Designing an antibody against a Streptomyces YciI family protein

The surface this antibody Fv covers on its target, a YciI family protein from Streptomyces, is mostly helical. It mixes charged and hydrophobic side chains and takes in a few residues from strands and loops.

Target sequence: MTGTVTAEREQLVPHAEEEARVLRRLKADGVVLCSFRRTDKPGAFLIVEADSLDSARERLDQLPYVANGLLTFEFIEVDRL

Starting antibody: VH: EVQLVQSGAEVKKPGSSVKVSCKASGYHIDSYPMSWVRQAPGQGLEWMGEIMIVYGILYYAQKFQGRVTITADESTSTAYMELSSLRSEDTAVYYCARLSDSGGSAFAYWGQGTLVTVSS VL: NFMLTQPHSVSESPGKTVTISCTRSSGSIGSYSVQWYQQRPGSAPTTVIYRDDERSSGVPDRFSGSIDSSSNSASLTISGLKTEDEADYYCQSSEDSSNPGVFGGGTKLTVL

Structure prediction before any mutation:
Amino acid sequence: MTGTVTAEREQLVPHAEEEARVLRRLKADGVVLCSFRRTDKPGAFLIVEADSLDSARERLDQLPYVANGLLTFEFIEVDRL
Amino acid sequence: EVQLVQSGAEVKKPGSSVKVSCKASGYHIDSYPMSWVRQAPGQGLEWMGEIMIVYGILYYAQKFQGRVTITADESTSTAYMELSSLRSEDTAVYYCARLSDSGGSAFAYWGQGTLVTVSS
Amino acid sequence: NFMLTQPHSVSESPGKTVTISCTRSSGSIGSYSVQWYQQRPGSAPTTVIYRDDERSSGVPDRFSGSIDSSSNSASLTISGLKTEDEADYYCQSSEDSSNPGVFGGGTKLTVL
Repeated sequence: MTGTVTAEREQLVPHAEEEARVLRRLKADGVVLCSFRRTDKPGAFLIVEADSLDSARERLDQLPYVANGLLTFEFIEVDRL
Repeated sequence: EVQLVQSGAEVKKPGSSVKVSCKASGYHIDSYPMSWVRQAPGQGLEWMGEIMIVYGILYYAQKFQGRVTITADESTSTAYMELSSLRSEDTAVYYCARLSDSGGSAFAYWGQGTLVTVSS
Repeated sequence: NFMLTQPHSVSESPGKTVTISCTRSSGSIGSYSVQWYQQRPGSAPTTVIYRDDERSSGVPDRFSGSIDSSSNSASLTISGLKTEDEADYYCQSSEDSSNPGVFGGGTKLTVL
């Protein structure tokens, strides 16, 4: 998942604790393998392990920033090398 | 209990840079923004900027834009503020500060402060 | 951008009441919560009032906060003044886009 922050600070701050908690849970569950901060614009790249794009979207909808539309995001399906 | 412990005092020459650290304990550092506030001798509090650590989202006061760099290392629970091109008017106590658990925009937790002296 | 203006100093006798004002230059004072901090010499600030009128844990009930929309200001009121109340006091509020931590210039409270 590639994400770009589109919301203002006041919309982001109230959800930051839950966003961090959910992201840590998704990492512990093996759904998010790793995360990277974007250096080109506010946002993140997440490496996701899921059975399908629909499954990935469903799992990541637990993140408040995704669920509330505070990030614009897109998925690129990849295979392991 | 939430605690913020900062690095020790520094003496710097004009034109150099300083990097102050703020080690957080008692919570996951990525859960709240970390702000930096300074106070020149005999002067008031001045907000410098903050980082929303979960995705490294940065906000800087316009006065410091281009001179301040705020970073964090989640794995060591440490935030950093670096101020470059130091001048004598940058002599101040630098604080890290975090929002209250009970909400709002109150800075409920403060580091002990780091004195940075810029001497000519 | 906006400013928060406080009186430079106030003084009053023990047992009396003092009010410290905090006037917002643009935008409504009621749009974002106002905090009040107490700072003694050589120490970090501590929160005494948050969300306009809520006291932090351990803060005596003689400290109170209020908002006056007509003057676009906030106030910190300290009744039954004690010598231990002598400190610098700062109001703080926010702006929604890029300046979340605007502080007033500070007020030195002297208890005579």

All structures and binding changes described here are computed predictions, not laboratory observations. Numbering is sequential along each chain. Antibody residues are marked heavy or light, and unmarked residues belong to the target. Each variant is built on and compared with the reference, the best design so far.

Heavy Gly104Pro + light Ser98Asn changes two residues with no steady target contact, one in each chain's third binding loop. Is this bad news for binding?

Prediction: No, it is good news, and the variant becomes the reference. Heavy Pro104 rests on Val13 and makes a backbone hydrogen bond to Arg9, while light Asn98 lies against Arg9 and bonds to its backbone. Heavy Leu99 and light Ser97 also gain contacts. Either edit could be responsible.

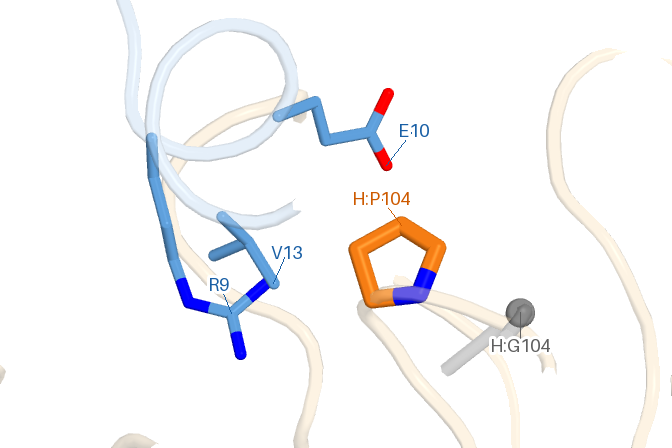
Heavy Gly104Pro near Arg9, Glu10 and Val13, with the earlier binder laid onto the new pose, the old residue gray, the new orange and the target blue. These views use one predicted model apiece and draw its polar contacts as dashes; a bond that most other predictions lack is treated as absent in the text.

In heavy Gly56Asp + light Val34Ile, the glycine only grazes Arg37 and the valine has no regular partner on the target. What does this do to affinity?

Prediction: Nothing meaningful, so the reference stays. Heavy Asp56 forms a salt bridge with Arg37, perhaps gaining no more than it costs to pull water off both charges. Light Ile34 remains out of contact.

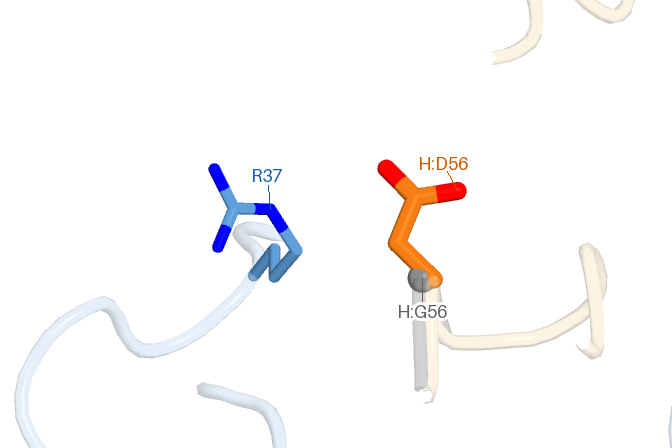
Heavy Gly56Asp beside Arg37.

Heavy Pro33Arg + heavy Glu50Leu replaces a proline resting on Val13 and a glutamate salt-bridged to Arg9. Is that positive, negative or null for affinity?

Prediction: Strongly negative, most likely. The variant cannot be placed reliably on the target, so its contacts are unknown. Removing an acid and adding a bulky positive charge near Arg9 could both hurt.

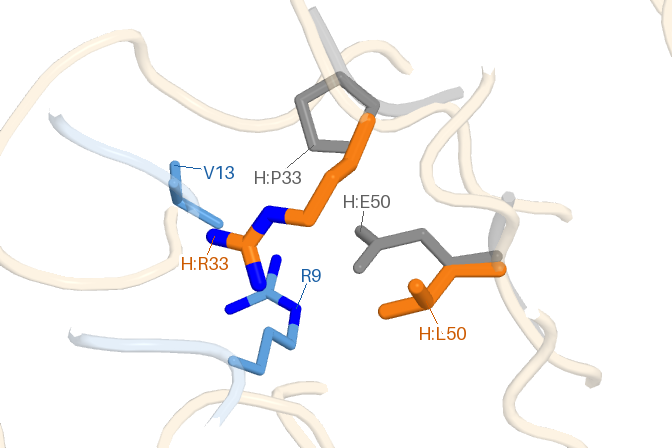
Heavy Pro33Arg + heavy Glu50Leu laid onto the reference pose, with Arg9 and Val13.

Heavy Gly56Asp + light Tyr32Lys alters the glycine near Arg37 and a tyrosine lying against Glu10. Is this bad news for binding?

Prediction: No, neither good nor bad, and neither edit is kept. The aspartate pairs with Arg37 and the lysine with Glu10, but new salt bridges need not bring a net gain.

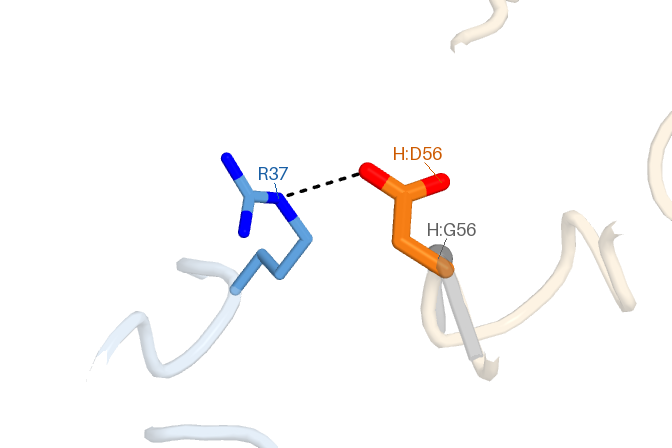
Heavy Gly56Asp with Arg37.

Heavy Tyr59Phe + light Pro100Gly trims two residues that press against Arg9. What happens to affinity?

Prediction: It falls. The phenylalanine still meets Arg9, but the glycine hardly reaches it, and light Asn98 stops packing there as nearby hydrogen bonds rearrange. A looser light-chain loop may be the cause, though the missing tyrosine hydroxyl could also matter.

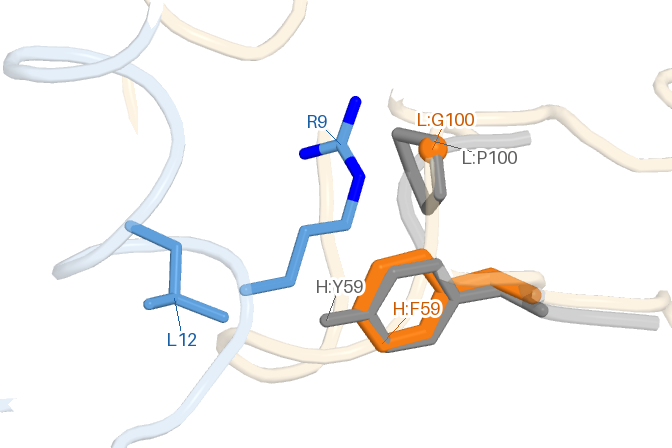
Heavy Tyr59Phe + light Pro100Gly near Arg9 and Leu12.

Heavy Tyr59Asp exchanges that ring against Arg9 for a short acid. Would you rate it positive, negative or null?

Prediction: Negative, most likely. The aspartate finds no steady contact, and several others disappear, including the hydrogen bond from light Asn98 to Arg9. An opposite charge apparently cannot replace the ring's reach and broad face.

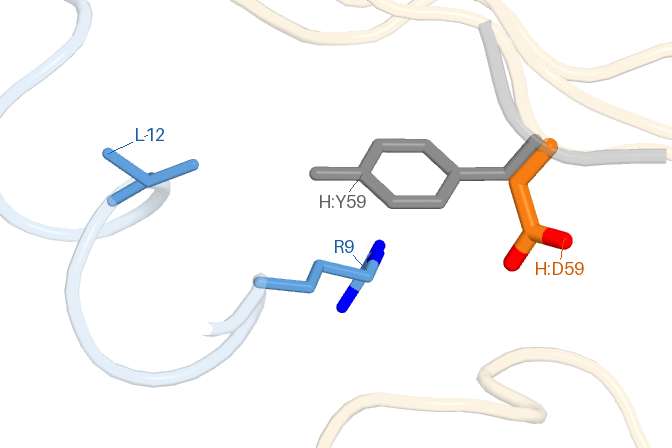
Heavy Tyr59Asp near Arg9 and Leu12.

Light Tyr32Lys now comes alone, replacing the ring against Glu10. Is it bad news for binding?

Prediction: Neither good nor bad, so the reference stands. The lysine makes a salt bridge to Glu10, while heavy Leu99 loses touch with Val13. Charge pairing seems roughly to offset the lost packing.

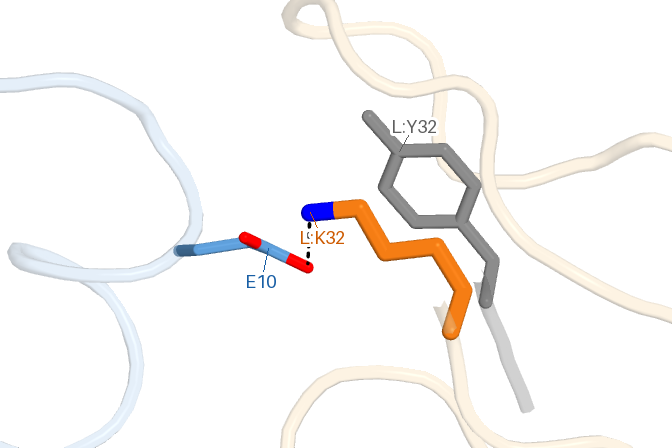
Light Tyr32Lys beside Glu10.

Heavy Met52Ile edits a side chain lying on Leu12 and Val13. What does it do to affinity?

Prediction: It raises it, and the edit joins the reference. The isoleucine here sits against Leu12 alone, so the contacts do not explain the gain. A stiffer, branched side chain may give up less freedom on binding than methionine does.

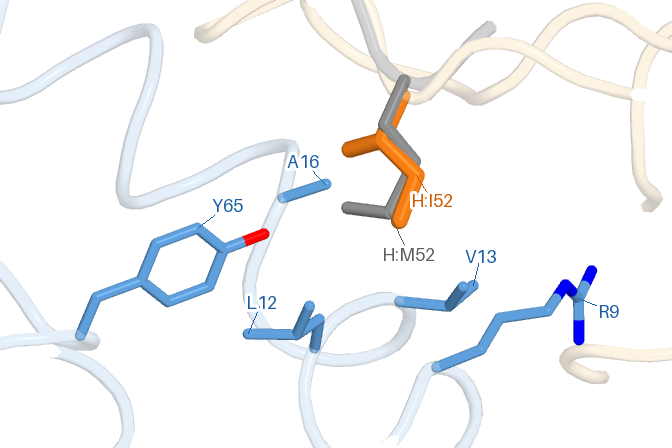
Heavy Met52Ile among Arg9, Leu12, Val13, Ala16 and Tyr65.

Heavy Glu50Tyr + light Ser97Ile replaces the acid paired with Arg9 and a serine that hydrogen-bonds to Glu8 and, backbone to backbone, to Glu10. Positive, negative or null?

Prediction: Very negative, most likely. The tyrosine leans on Arg9, while the isoleucine touches Glu8 and makes a backbone bond to Arg9. Heavy Pro104 and light Asn98 lose their bonds to that arginine. The disrupted polar network is a plausible cause, with neither edit singled out.

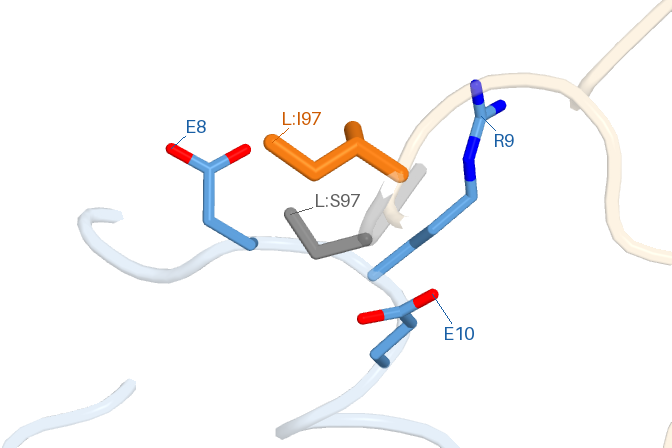
Light Ser97Ile with Glu8, Arg9 and Glu10.

Heavy Ile57Gly + light Ser97Lys removes a side chain covering Val5 and changes the same serine at Glu8 and Glu10. Is this bad news for binding?

Prediction: Yes, it is. The glycine merely brushes Pro42. The lysine lies along both glutamates without a salt bridge or the serine's hydrogen bonds. Lost packing and lost bonding may each contribute.

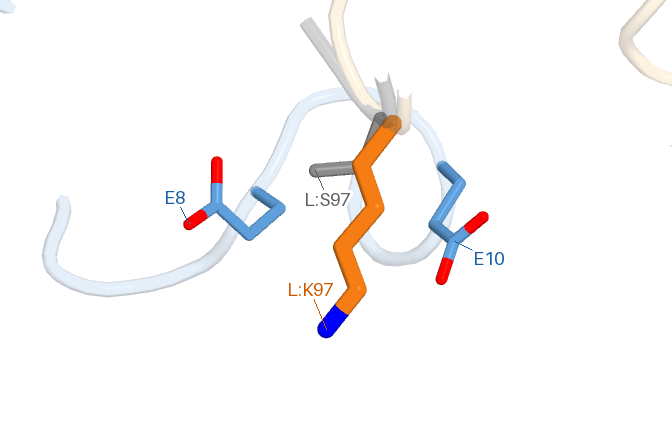
Light Ser97Lys beside Glu8 and Glu10.

In heavy Tyr55His + heavy Gly56Arg, the tyrosine hydrogen-bonds to Glu19 and nestles against Leu23, Ala44 and Tyr65, while the glycine skims Arg37. What becomes of affinity?

Prediction: It drops. The histidine keeps the tyrosine's partners except Leu23, and the new arginine lies against Arg37. The smaller ring, the neighbouring positive charges or both could explain it.

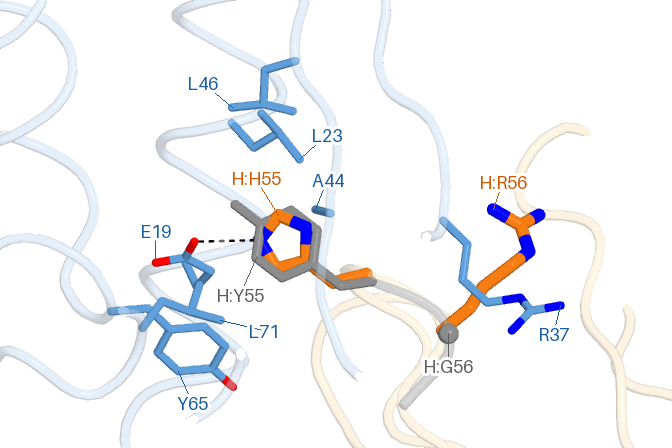
Heavy Tyr55His + heavy Gly56Arg with Glu19, Leu23, Arg37, Ala44 and Tyr65.

Heavy Asp101Thr changes a loop residue with no lasting target contact. How would you rate it for affinity?

Prediction: Null, most likely, and it is not kept. The threonine only just reaches Glu17, probably too lightly to matter.

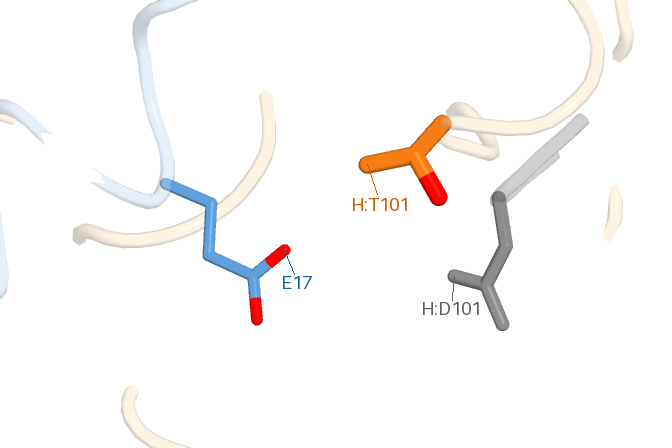
Heavy Asp101Thr near Glu17.

Light Pro100Glu puts an acid where proline rests against Arg9. Is that bad news for binding?

Prediction: Yes, it is bad news. A salt bridge to Arg9 forms, but heavy Pro104 loses its bond to Arg9 and light Ser97 its bond to Glu8. Together with the earlier glycine variant, this suggests that proline holds the loop in a useful shape.

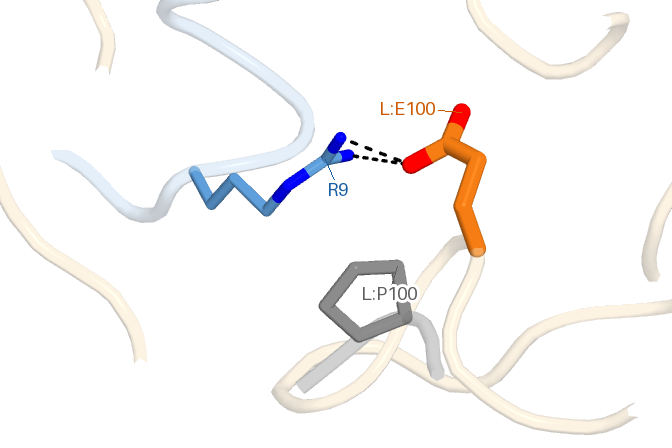
Light Pro100Glu beside Arg9.

Heavy Ser31Pro + heavy Tyr55Gln changes a serine whose backbone bonds to that of Glu17, and the ring among Glu19, Leu23, Ala44 and Tyr65. What does this do to affinity?

Prediction: It lowers it sharply. Proline touches Glu17 and Ala20 but loses the backbone bond. Glutamine still bonds to Glu19 and meets Tyr65, yet leaves Leu23 and Ala44. Both losses may count, and new contacts elsewhere do not compensate.

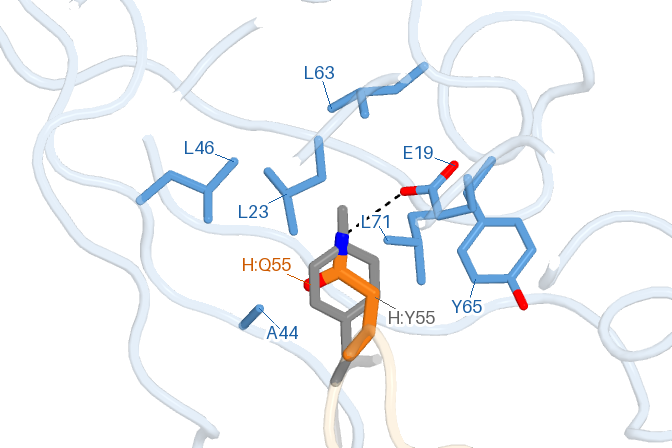
Heavy Tyr55Gln with Glu19, Leu23, Ala44 and Tyr65.

Heavy Ser105Asn + light Tyr32Lys edits a serine at the fringe of Arg9 and Glu10, and the tyrosine against Glu10. Positive, negative or null?

Prediction: Positive, most likely, and both edits enter the reference. The asparagine hydrogen-bonds to Arg9 and Glu10, and the lysine pairs with Glu10. Since the lysine alone makes little difference on an earlier reference, the asparagine's longer reach is the likelier cause, though the two may cooperate.

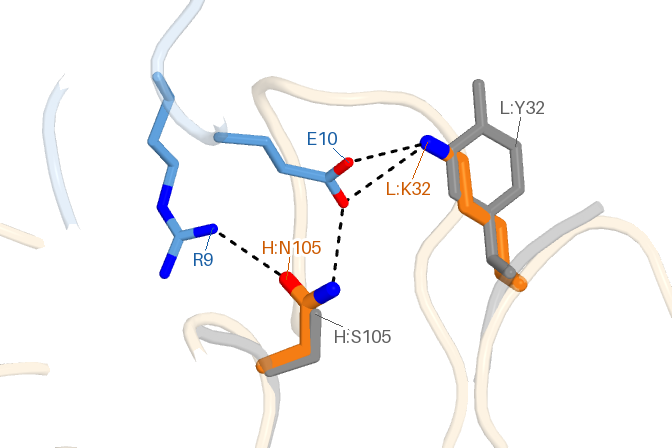
Heavy Ser105Asn + light Tyr32Lys with Arg9 and Glu10.

Heavy Gly56Ser adds a small side chain where glycine grazes Arg37. Is it bad news for binding?

Prediction: No, nor good, and the glycine stays. Serine settles against Arg37, but as with aspartate, closer contact here seems to offer little.

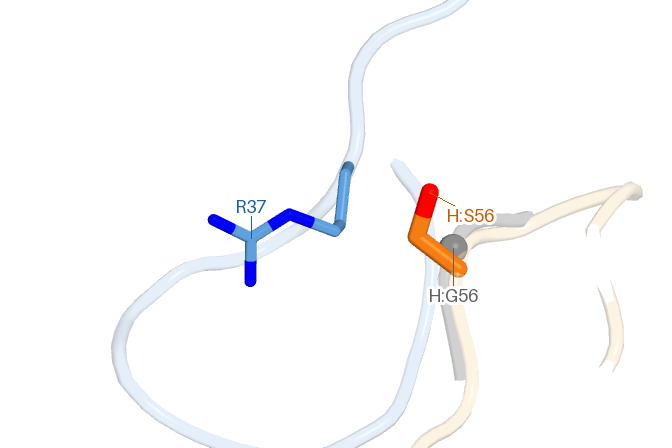
Heavy Gly56Ser beside Arg37.

Heavy Ser31Phe + heavy Glu50Trp puts large rings in place of the serine on Glu17 and the acid paired with Arg9. What happens to affinity?

Prediction: It falls steeply. Phenylalanine keeps the backbone bond and adds contact with Ala20 and Arg21. Tryptophan meets Arg9 and Val13, but the salt bridge is gone, as is the bond from heavy Pro104. Every variant lacking heavy Glu50 fares very poorly, which points to that acid, although it is never edited alone.

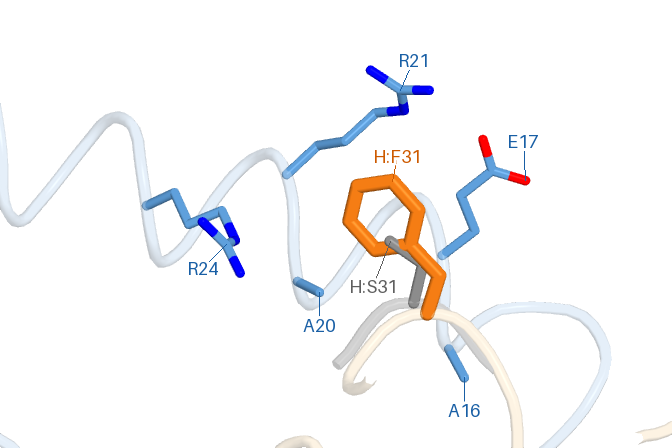
Heavy Ser31Phe with Ala16, Glu17, Ala20, Arg21 and Arg24.

Heavy Leu58Gln replaces a leucine with no steady hold on the target. Would you rate it positive, negative or null?

Prediction: Null, most likely, leaving the reference unchanged. The glutamine scarcely meets Arg37 and probably sits too far out to contribute.

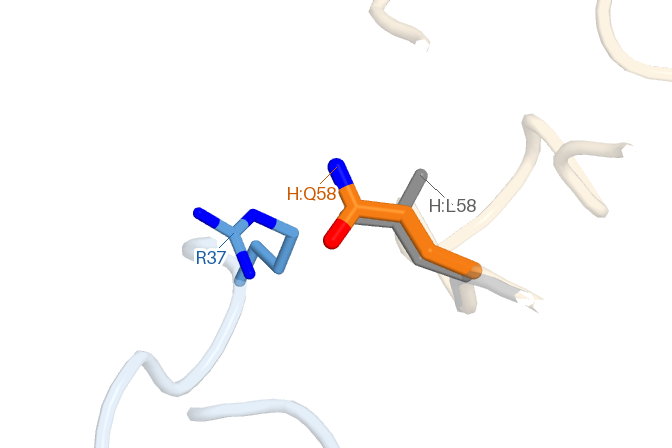
Heavy Leu58Gln near Arg37.

The best design overall carries heavy Met52Ile + heavy Gly104Pro + heavy Ser105Asn + light Tyr32Lys + light Ser98Asn. It is predicted to bind far better than the start, with a confidently modelled interface.

Final antibody: VH: EVQLVQSGAEVKKPGSSVKVSCKASGYHIDSYPMSWVRQAPGQGLEWMGEIIIVYGILYYAQKFQGRVTITADESTSTAYMELSSLRSEDTAVYYCARLSDSGPNAFAYWGQGTLVTVSS VL: NFMLTQPHSVSESPGKTVTISCTRSSGSIGSKSVQWYQQRPGSAPTTVIYRDDERSSGVPDRFSGSIDSSSNSASLTISGLKTEDEADYYCQSSEDSNNPGVFGGGTKLTVL

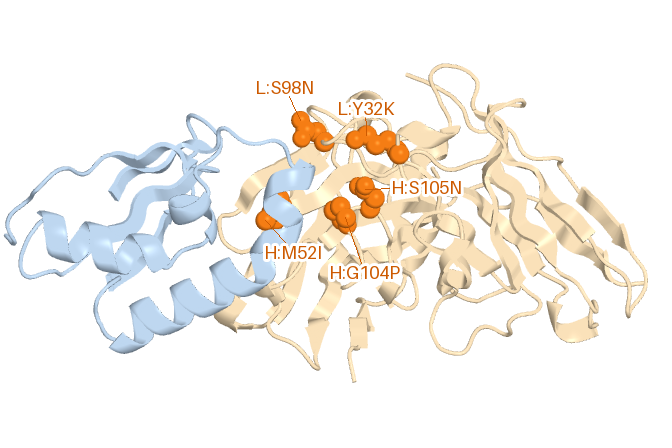
The final complex, with the target pale blue, the antibody pale orange and the side chains that differ from the start as orange spheres.

The predictions favor a close polar network around Glu8, Arg9 and Glu10. That means an acid at heavy 50, hydrogen-bonding amides at heavy 105 and light 98, and a small hydroxyl at light 97, supported by an aromatic ring at heavy 59 and prolines at heavy 104 and light 100. Several of these preferences are inferred from paired edits.

Further along the site, they favor branched hydrophobic residues at heavy 52 against Leu12 and at heavy 57 against Val5. Tyrosine at heavy 55 both bonds to Glu19 and reaches Leu23, Ala44 and Tyr65, while heavy Ser31 supplies a backbone bond to Glu17.

They argue against hydrophobic or aromatic replacements at heavy 50, shrinking the interface tyrosines, and trading a well-fitted residue for a complementary charge. Extra contact with Arg37, even a salt bridge, brings no predicted gain.